# An Antibody Fv Against a MmcQ/YjbR Family Protein

Our target was a MmcQ/YjbR family DNA-binding protein from Microbacteriaceae, with this sequence: MTQPSFALNSYEGLDACLLSYGRAEASYPFGPGARVYKVVGKMFALIGEPEREDETLSLTLKGPVLQNELLVRDFAAIRPGYHMNKQHWITITIDGSVADSLLEELIAESYELVFRPLPRAVRDAHES

We started from this antibody Fv: VH: QVQLQESGPGLVKPSQTLSLTCSFSGFSLSLDKVSVGWIRQPSGKGLEWLAYIRWFGSTEYNPSLKSRLTISKDTSKNQVSLKITSVTAADTAVYFCARVLLLIFDYWGQGTLVTVSS VL: DIQMTQSTSSLSASVGDRVTITCRASQRIGDGLAWYQQKPGKAVKLLIYYTNKLQSGVPSRFSGSGSGTDYTLTISSLQQEDFATYFCQQYYSYVLTFGQGTKLEIK

Computed backbone of the complex, before any changes:
Amino acid sequence: MTQPSFALNSYEGLDACLLSYGRAEASYPFGPGARVYKVVGKMFALIGEPEREDETLSLTLKGPVLQNELLVRDFAAIRPGYHMNKQHWITITIDGSVADSLLEELIAESYELVFRPLPRAVRDAHES
Amino acid sequence: QVQLQESGPGLVKPSQTLSLTCSFSGFSLSLDKVSVGWIRQPSGKGLEWLAYIRWFGSTEYNPSLKSRLTISKDTSKNQVSLKITSVTAADTAVYFCARVLLLIFDYWGQGTLVTVSS
Amino acid sequence: DIQMTQSTSSLSASVGDRVTITCRASQRIGDGLAWYQQKPGKAVKLLIYYTNKLQSGVPSRFSGSGSGTDYTLTISSLQQEDFATYFCQQYYSYVLTFGQGTKLEIK
């Protein structure tokens, strides 16, 4: 079944998309302002929520190292992840400059990078 | 250096299944975390995207053709395959495989002609 | 699906000319546009991605621009090797679509 497109350059669309992933859970382990998305206790995404009118929400994702280097080079809106391993994580300013289809691709990839290495017993335990 | 090469049957009869294989070198689906896809071009016409498969096995298909398409990968052989069922003359085209990076086709094969004819 | 229209199917020009090829999307596609070059007997080549980013190894005479629904590929001083067919592609949607192509011919 084809999953509907999300309006990912918005908070509501990002939250809905991230929560659509299998066993995805959201929480605030660092307090207000950083909404963390985990699969089986492992972070795969973080939304930086704006605190002031002039701030833009951000999205932090895991990605392949070479792809991340390309993205940081080619997009002003993309920088290495703050407080994260800078080679494996990026932070995206959600300002419309990164297309929804690209955001969806990067989200799917982050989830798979976190979920796929988990032990088979862990991956299978929640499938039914 | 990145290279992709299509192989296919050349001639297929109507109603049969068309099978295509993309063999590639200079990158790995699993190590480089990239995708491979298929595009076709009927003679004298434009390009039509068919499908791609991601390094983790997820697939995307052109919805107008989805019921007839199957894309699969063999990561250890550096191969990606496409099957098109119930072919007609409208499926006559040059078929390309290409590497997909961030939804863009950055390296293409040279293409292989497939003709659907009785 | 997002329709991509290249209203000019064929364009004649001379070496040294400035050439502009246009592409129109049926809806807004932001920066989700790429340009490709196709020559007979050769692999298709990516030229431009994200509307205006030049692919590695592509000569600087090529440039892209546009926003919303209207996009252009420009060749600032046409060279002999630039006679080819040019396609735009959108990837704003997961359903990837191409323009019909614009063939650039020697005048």

The site was mostly helical. One stretch, from target Gln67 to Asp74, offered leucines alongside charged residues. Another, from Ser101 to Arg116, mixed glutamates with nonpolar side chains, and nearby loops supplied Pro64, Phe75 and Ala99.

I'll mark binder residues HC for the heavy chain and LC for the light chain, numbered sequentially along each chain rather than by an antibody scheme. However plausible they sound, all these structures and binding effects were computed, not measured. Each variant was compared with the parent sequence, meaning the best design up to that point.

## Around target Arg116

Let's begin with HC phenylalanine 56 to glutamate, which decreased the predicted affinity. In CDR-H2, the phenylalanine had rested against target Ala108 and Glu112, with a backbone hydrogen bond to Arg116. The variant could not be placed reliably, so we can only infer that losing the ring and bringing an acid toward an acidic helix was a poor trade. Phenylalanine stayed.

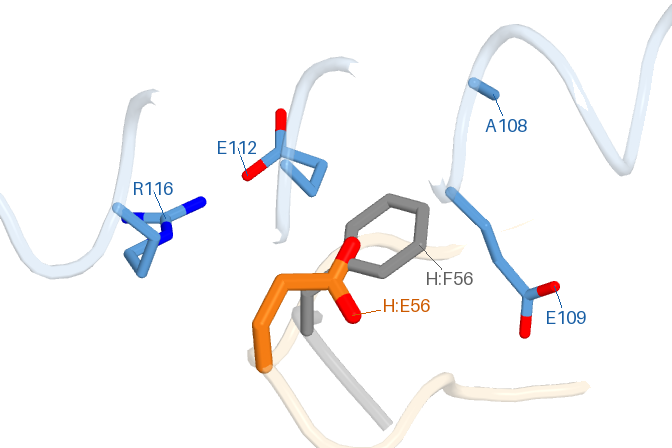
HC phenylalanine 56 (gray) to glutamate (orange), with target Ala108, Glu109, Glu112 and Arg116 in blue. Throughout, dashed lines are the polar contacts of just the one model drawn; the description keeps to bonds found in a majority of the models.

Given HC serine 30 to glutamate together with LC aspartate 31 to asparagine, the model expected greatly improved binding. HC Ser30 had lacked a steady partner, whereas the glutamate formed a salt bridge with target Arg116, and HC Trp55 now leaned on that arginine too. LC position 31 gave up a faint contact with target Ser97. The salt bridge is a tempting explanation, but neither substitution was tried alone. Both entered the parent sequence.

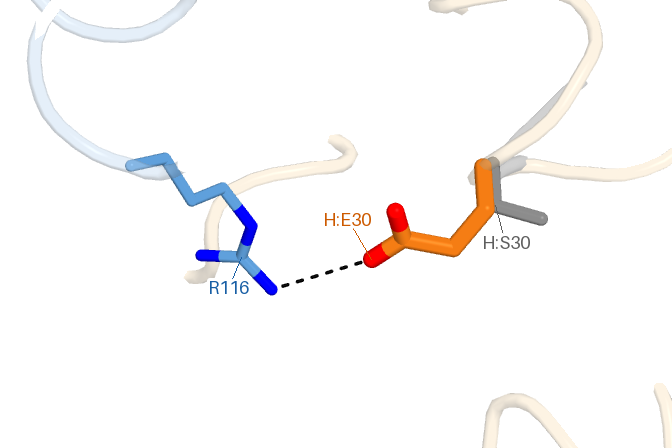
HC serine 30 to glutamate, with target Arg116.

## The light chain at target Asp74 and Ser101

LC lysine 53 to aspartate made for a worse predicted binder. The lysine, in CDR-L2, had lain against target Asp74, and its replacement put two negative charges close together. Repulsion was the likely cost, and the lysine was kept.

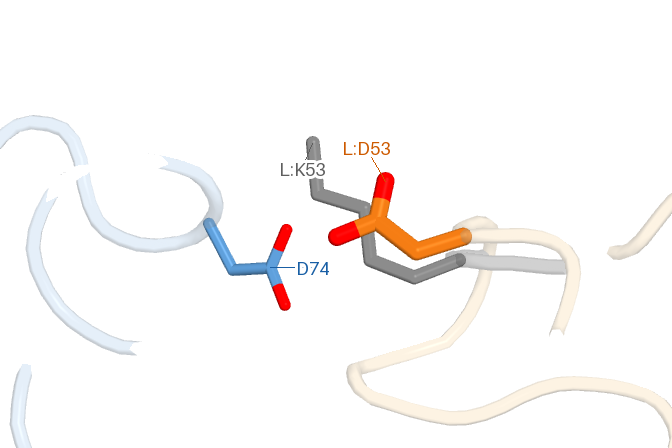
LC lysine 53 to aspartate, with target Asp74.

With LC serine 93 to asparagine, modelled binding resembled that of the parent sequence. Either residue at this CDR-L3 position only grazed target Ser101, so there was apparently little to gain or lose. Serine remained.

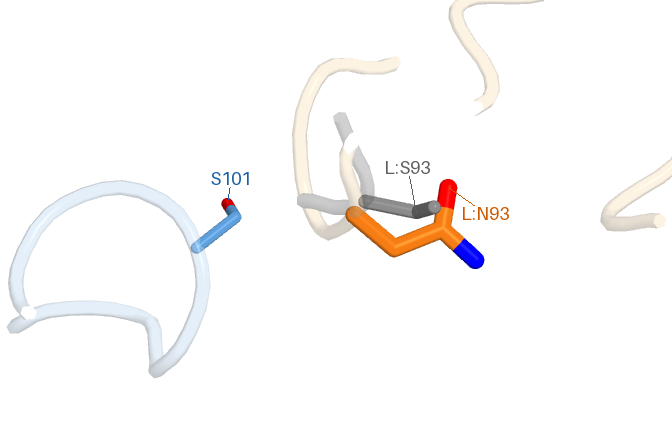
LC serine 93 to asparagine, with target Ser101.

## CDR-H2 and the acidic helix

Next came HC arginine 54 to leucine, and what followed was a large predicted impairment. The arginine had lain along target Glu105 and formed a salt bridge with it. With leucine, no dependable bound structure emerged. A hydrocarbon side chain cannot pair with a carboxylate, which suggests that the charge pairing mattered. Arginine stayed.

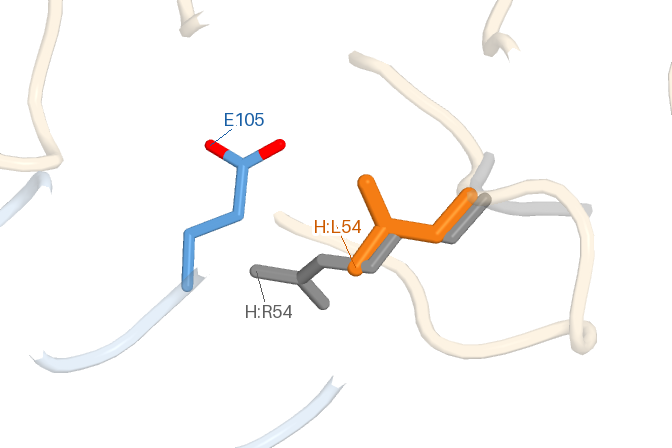
HC arginine 54 to leucine, with target Glu105.

Nearby, HC tyrosine 52 to arginine was predicted to be neutral for binding. The tyrosine had only brushed target Glu105, while the arginine made a salt bridge to it. Perhaps a second positive partner added little to a glutamate that HC Arg54 already engaged. The substitution was not kept.

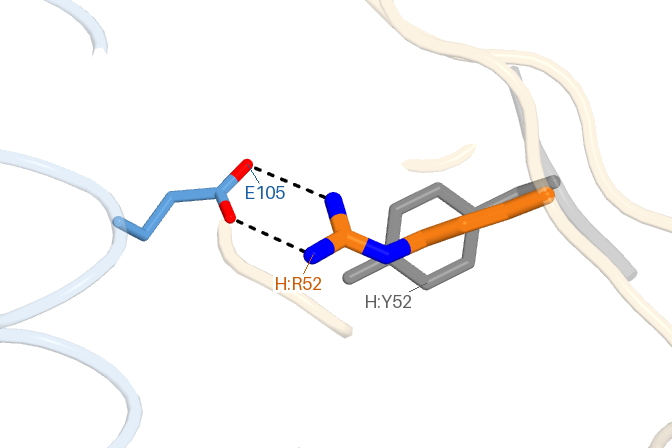
HC tyrosine 52 to arginine, with target Glu105.

Changing HC phenylalanine 56 to leucine sharply decreased the computed affinity. In the parent sequence, the phenylalanine lay across target Ala108, Glu109, Glu112 and Arg116, but the variant's placement was uncertain. Since glutamate had also fared poorly, I would infer that this patch suited a broad, flat ring and that hydrophobicity alone was not enough. Phenylalanine was retained.

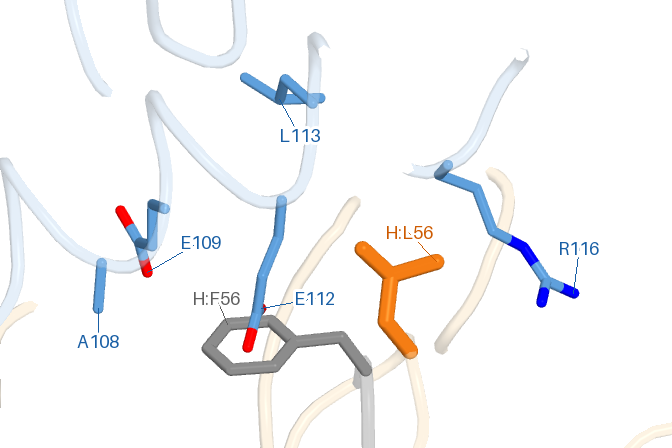
HC phenylalanine 56 to leucine, with target Ala108, Glu109, Glu112, Leu113 and Arg116.

## From target Pro64 to Asp74

For HC lysine 33 to methionine with LC lysine 53 to arginine, the model expected essentially unaltered binding. Methionine sat against target Pro64 and Leu113 just as lysine had, suggesting that this contact used the nonpolar length of the side chain. LC position 53 went from resting on target Asp74 to hydrogen bonding with its backbone, and HC Phe56 lost its packing against target Arg116. Neither substitution was carried forward.

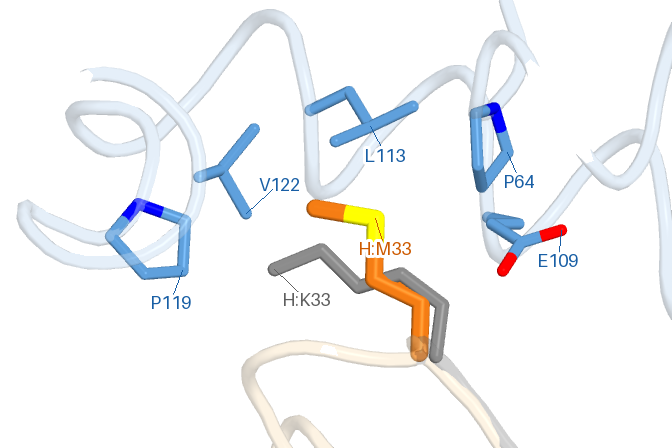
HC lysine 33 to methionine, with target residues including Pro64, Glu109 and Leu113.

Combining HC leucine 102 to tyrosine with LC tyrosine 49 to glutamate made for a far worse predicted binder. The CDR-H3 leucine had nestled among target Gln67, Leu71 and Leu102, and the framework tyrosine had hydrogen bonded to target Arg73 and Asp74. The variant gave no trustworthy pose. Crowding among the leucines and repulsion from target Asp74 were both possible, but we cannot separate them. Both substitutions were dropped.

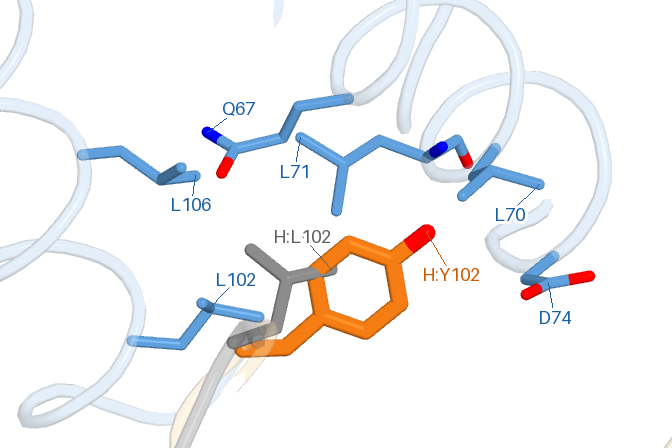
HC leucine 102 to tyrosine, with target residues including Gln67, Leu70, Leu71 and Leu102.

## Around target Ala99 and Ser101

With LC glycine 32 to serine, predicted binding surpassed that of the parent sequence. Glycine had made no lasting contact, and serine just reached target Ala99. So light a touch hardly explains the gain, especially as HC Phe56 lost contact with target Glu109. Serine may have steadied CDR-L1, being less flexible than glycine. It joined the parent sequence.

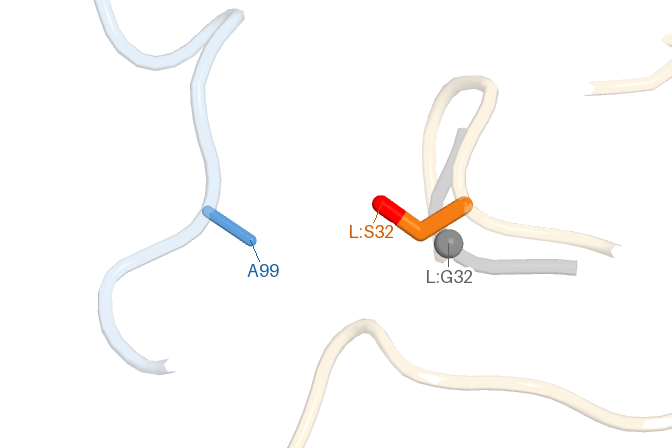
LC glycine 32 to serine, with target Ala99.

On this new background, LC serine 93 to asparagine came up again, with no net effect on computed binding. The asparagine skimmed target Gln3 as well as Ser101, but both contacts were marginal. Serine stayed.

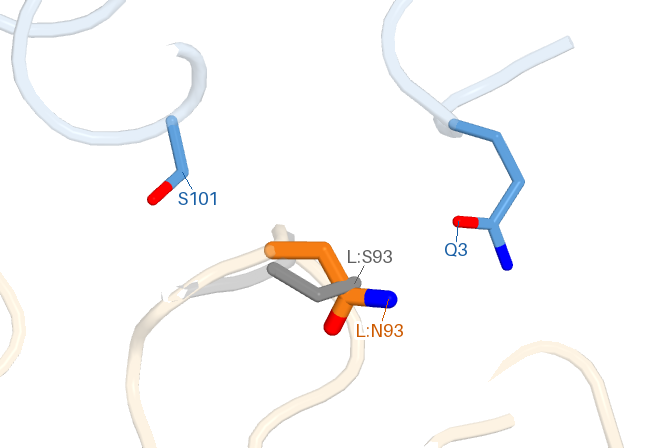
LC serine 93 to asparagine, with target Gln3 and Ser101.

Applied together, HC leucine 103 to aspartate and LC serine 32 to phenylalanine were predicted to be highly detrimental. The leucine had covered target Ser101 and Glu105, and the serine had sat at the edge of target Ala99. No reliable complex emerged for the variant. An acid facing target Glu105 could have been responsible, as could a bulky ring beside Ala99. Neither was kept.

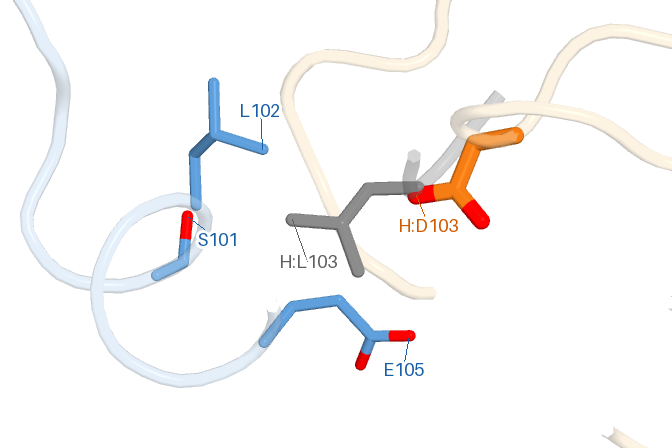
HC leucine 103 to aspartate, with target Ser101, Leu102 and Glu105.

HC leucine 102 to methionine, paired with LC serine 32 to isoleucine, lowered the predicted affinity. Methionine kept the leucine's partners and added target Leu70, while isoleucine pressed more fully on target Ala99. Meanwhile, packing against target Glu109 passed from HC Trp55 to HC Phe56. These contacts don't explain the loss, and they remind us that touching more of the target need not help. The parent sequence stood.

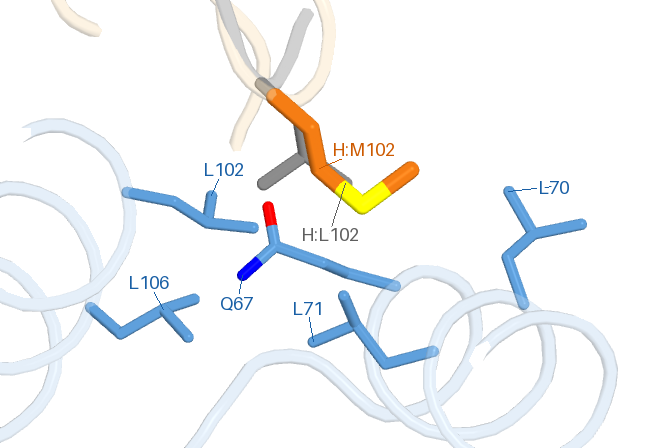
HC leucine 102 to methionine, with target Gln67, Leu70, Leu71, Leu102 and Leu106.

## Between target Ser101 and Glu105

Given LC tyrosine 91 to serine, the model expected improved binding. Both residues hydrogen bonded to target Ser101 through their backbone, so that bond did not need the ring. Elsewhere, HC Phe56 regained target Glu109, although HC Glu60 came near the like charge of target Glu105. A smaller side chain may have let the loops settle differently. Serine was carried forward.

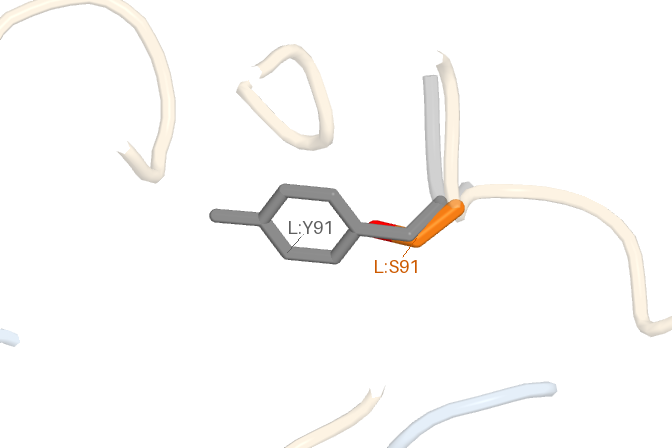
LC tyrosine 91 to serine, with no target residue near enough to be drawn.

When HC tyrosine 52 to arginine returned, modelled binding was much like that of the parent sequence. By now the tyrosine was hydrogen bonding to target Glu105, and arginine replaced that bond with a salt bridge. Like-charge approaches disappeared between HC Glu60 and target Glu105 and between HC Lys73 and target Arg116, but so did the packing of HC Trp55 on target Glu109. These effects may have cancelled, and tyrosine stayed.

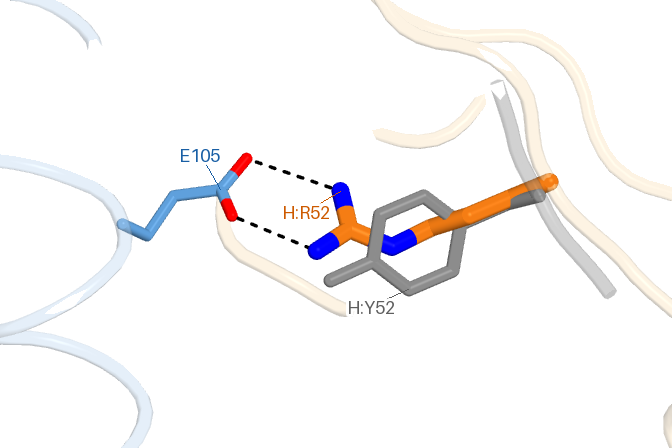
HC tyrosine 52 to arginine, beside target Glu105.

Then came HC leucine 103 to tyrosine, and the predicted result was impaired binding. The leucine had rested on target Ser101 and Glu105. Tyrosine still lay against that glutamate and hydrogen bonded both to it and to the backbone of Ser101. HC Arg54 and HC Leu101 also gained packing, on target Glu105 and Leu70 respectively. However, HC Tyr52 lost its hydrogen bond, and HC Trp55 its packing on target Glu109. The larger residue may have disturbed more than it supplied, and leucine was retained.

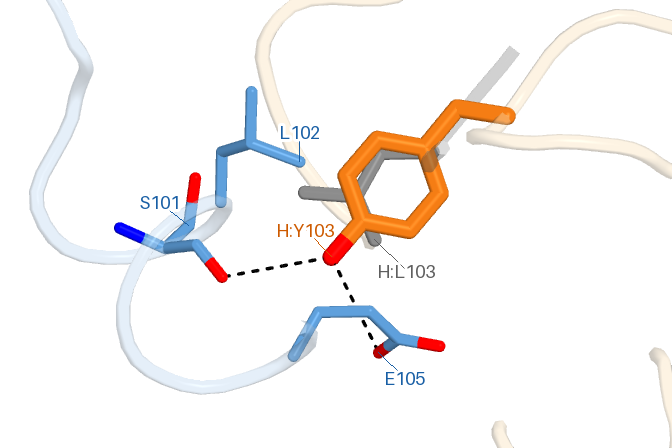
HC leucine 103 to tyrosine, with target Ser101, Leu102 and Glu105.

LC serine 91 to glutamine was predicted to be detrimental to binding. The backbone hydrogen bond to target Ser101 persisted, and HC Glu60 no longer sat close to target Glu105, so the contacts offered no explanation. With serine ahead of both tyrosine and glutamine, small size seems the likeliest advantage. Serine stayed.

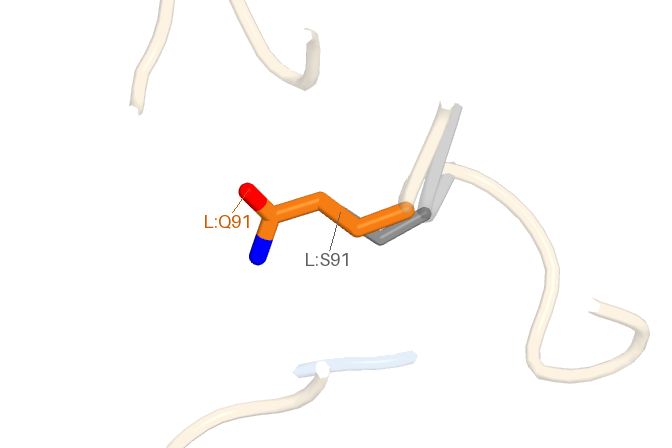
LC serine 91 to glutamine, with no target residue near enough to be drawn.

## The whole interface

The best design overall carried HC serine 30 to glutamate, LC aspartate 31 to asparagine, LC glycine 32 to serine and LC tyrosine 91 to serine. It was predicted to bind far better than the starting Fv, and its interface was modelled with confidence.

Here is its sequence: VH: QVQLQESGPGLVKPSQTLSLTCSFSGFSLELDKVSVGWIRQPSGKGLEWLAYIRWFGSTEYNPSLKSRLTISKDTSKNQVSLKITSVTAADTAVYFCARVLLLIFDYWGQGTLVTVSS VL: DIQMTQSTSSLSASVGDRVTITCRASQRIGNSLAWYQQKPGKAVKLLIYYTNKLQSGVPSRFSGSGSGTDYTLTISSLQQEDFATYFCQQSYSYVLTFGQGTKLEIK

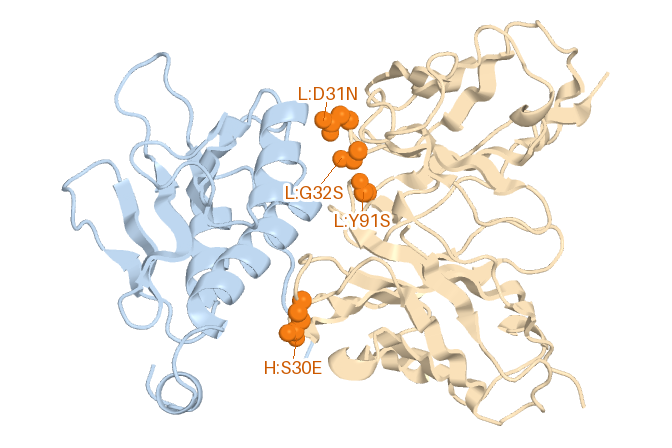
The final complex, with the target in pale blue, the binder in pale orange and the side chains that differ from the start as orange spheres.

So what did this target want from a binder? Along the acidic helix, the predictions favored arginine at HC 54 for target Glu105 and an aromatic ring at HC 56, next to the closely engaged HC Trp55. Glutamate at HC 30 complemented target Arg116, though its predicted benefit was seen only alongside asparagine at LC 31. Leucines at HC 102 and 103 supplied nonpolar packing, and no variant replacing either did as well.

In the light chain, the predictions favored a positive residue at LC 53 facing target Asp74, with LC Tyr49 hydrogen bonding nearby, and small serines at LC 32 and 91. LC 93 and HC 52 tolerated the alternatives tried, as did HC 33 within a paired substitution.

They argued against acids facing the target's carboxylates, against giving up the HC 54 charge or the HC 56 ring, and against extra bulk at LC 91 or HC 103, even when it brought new hydrogen bonds.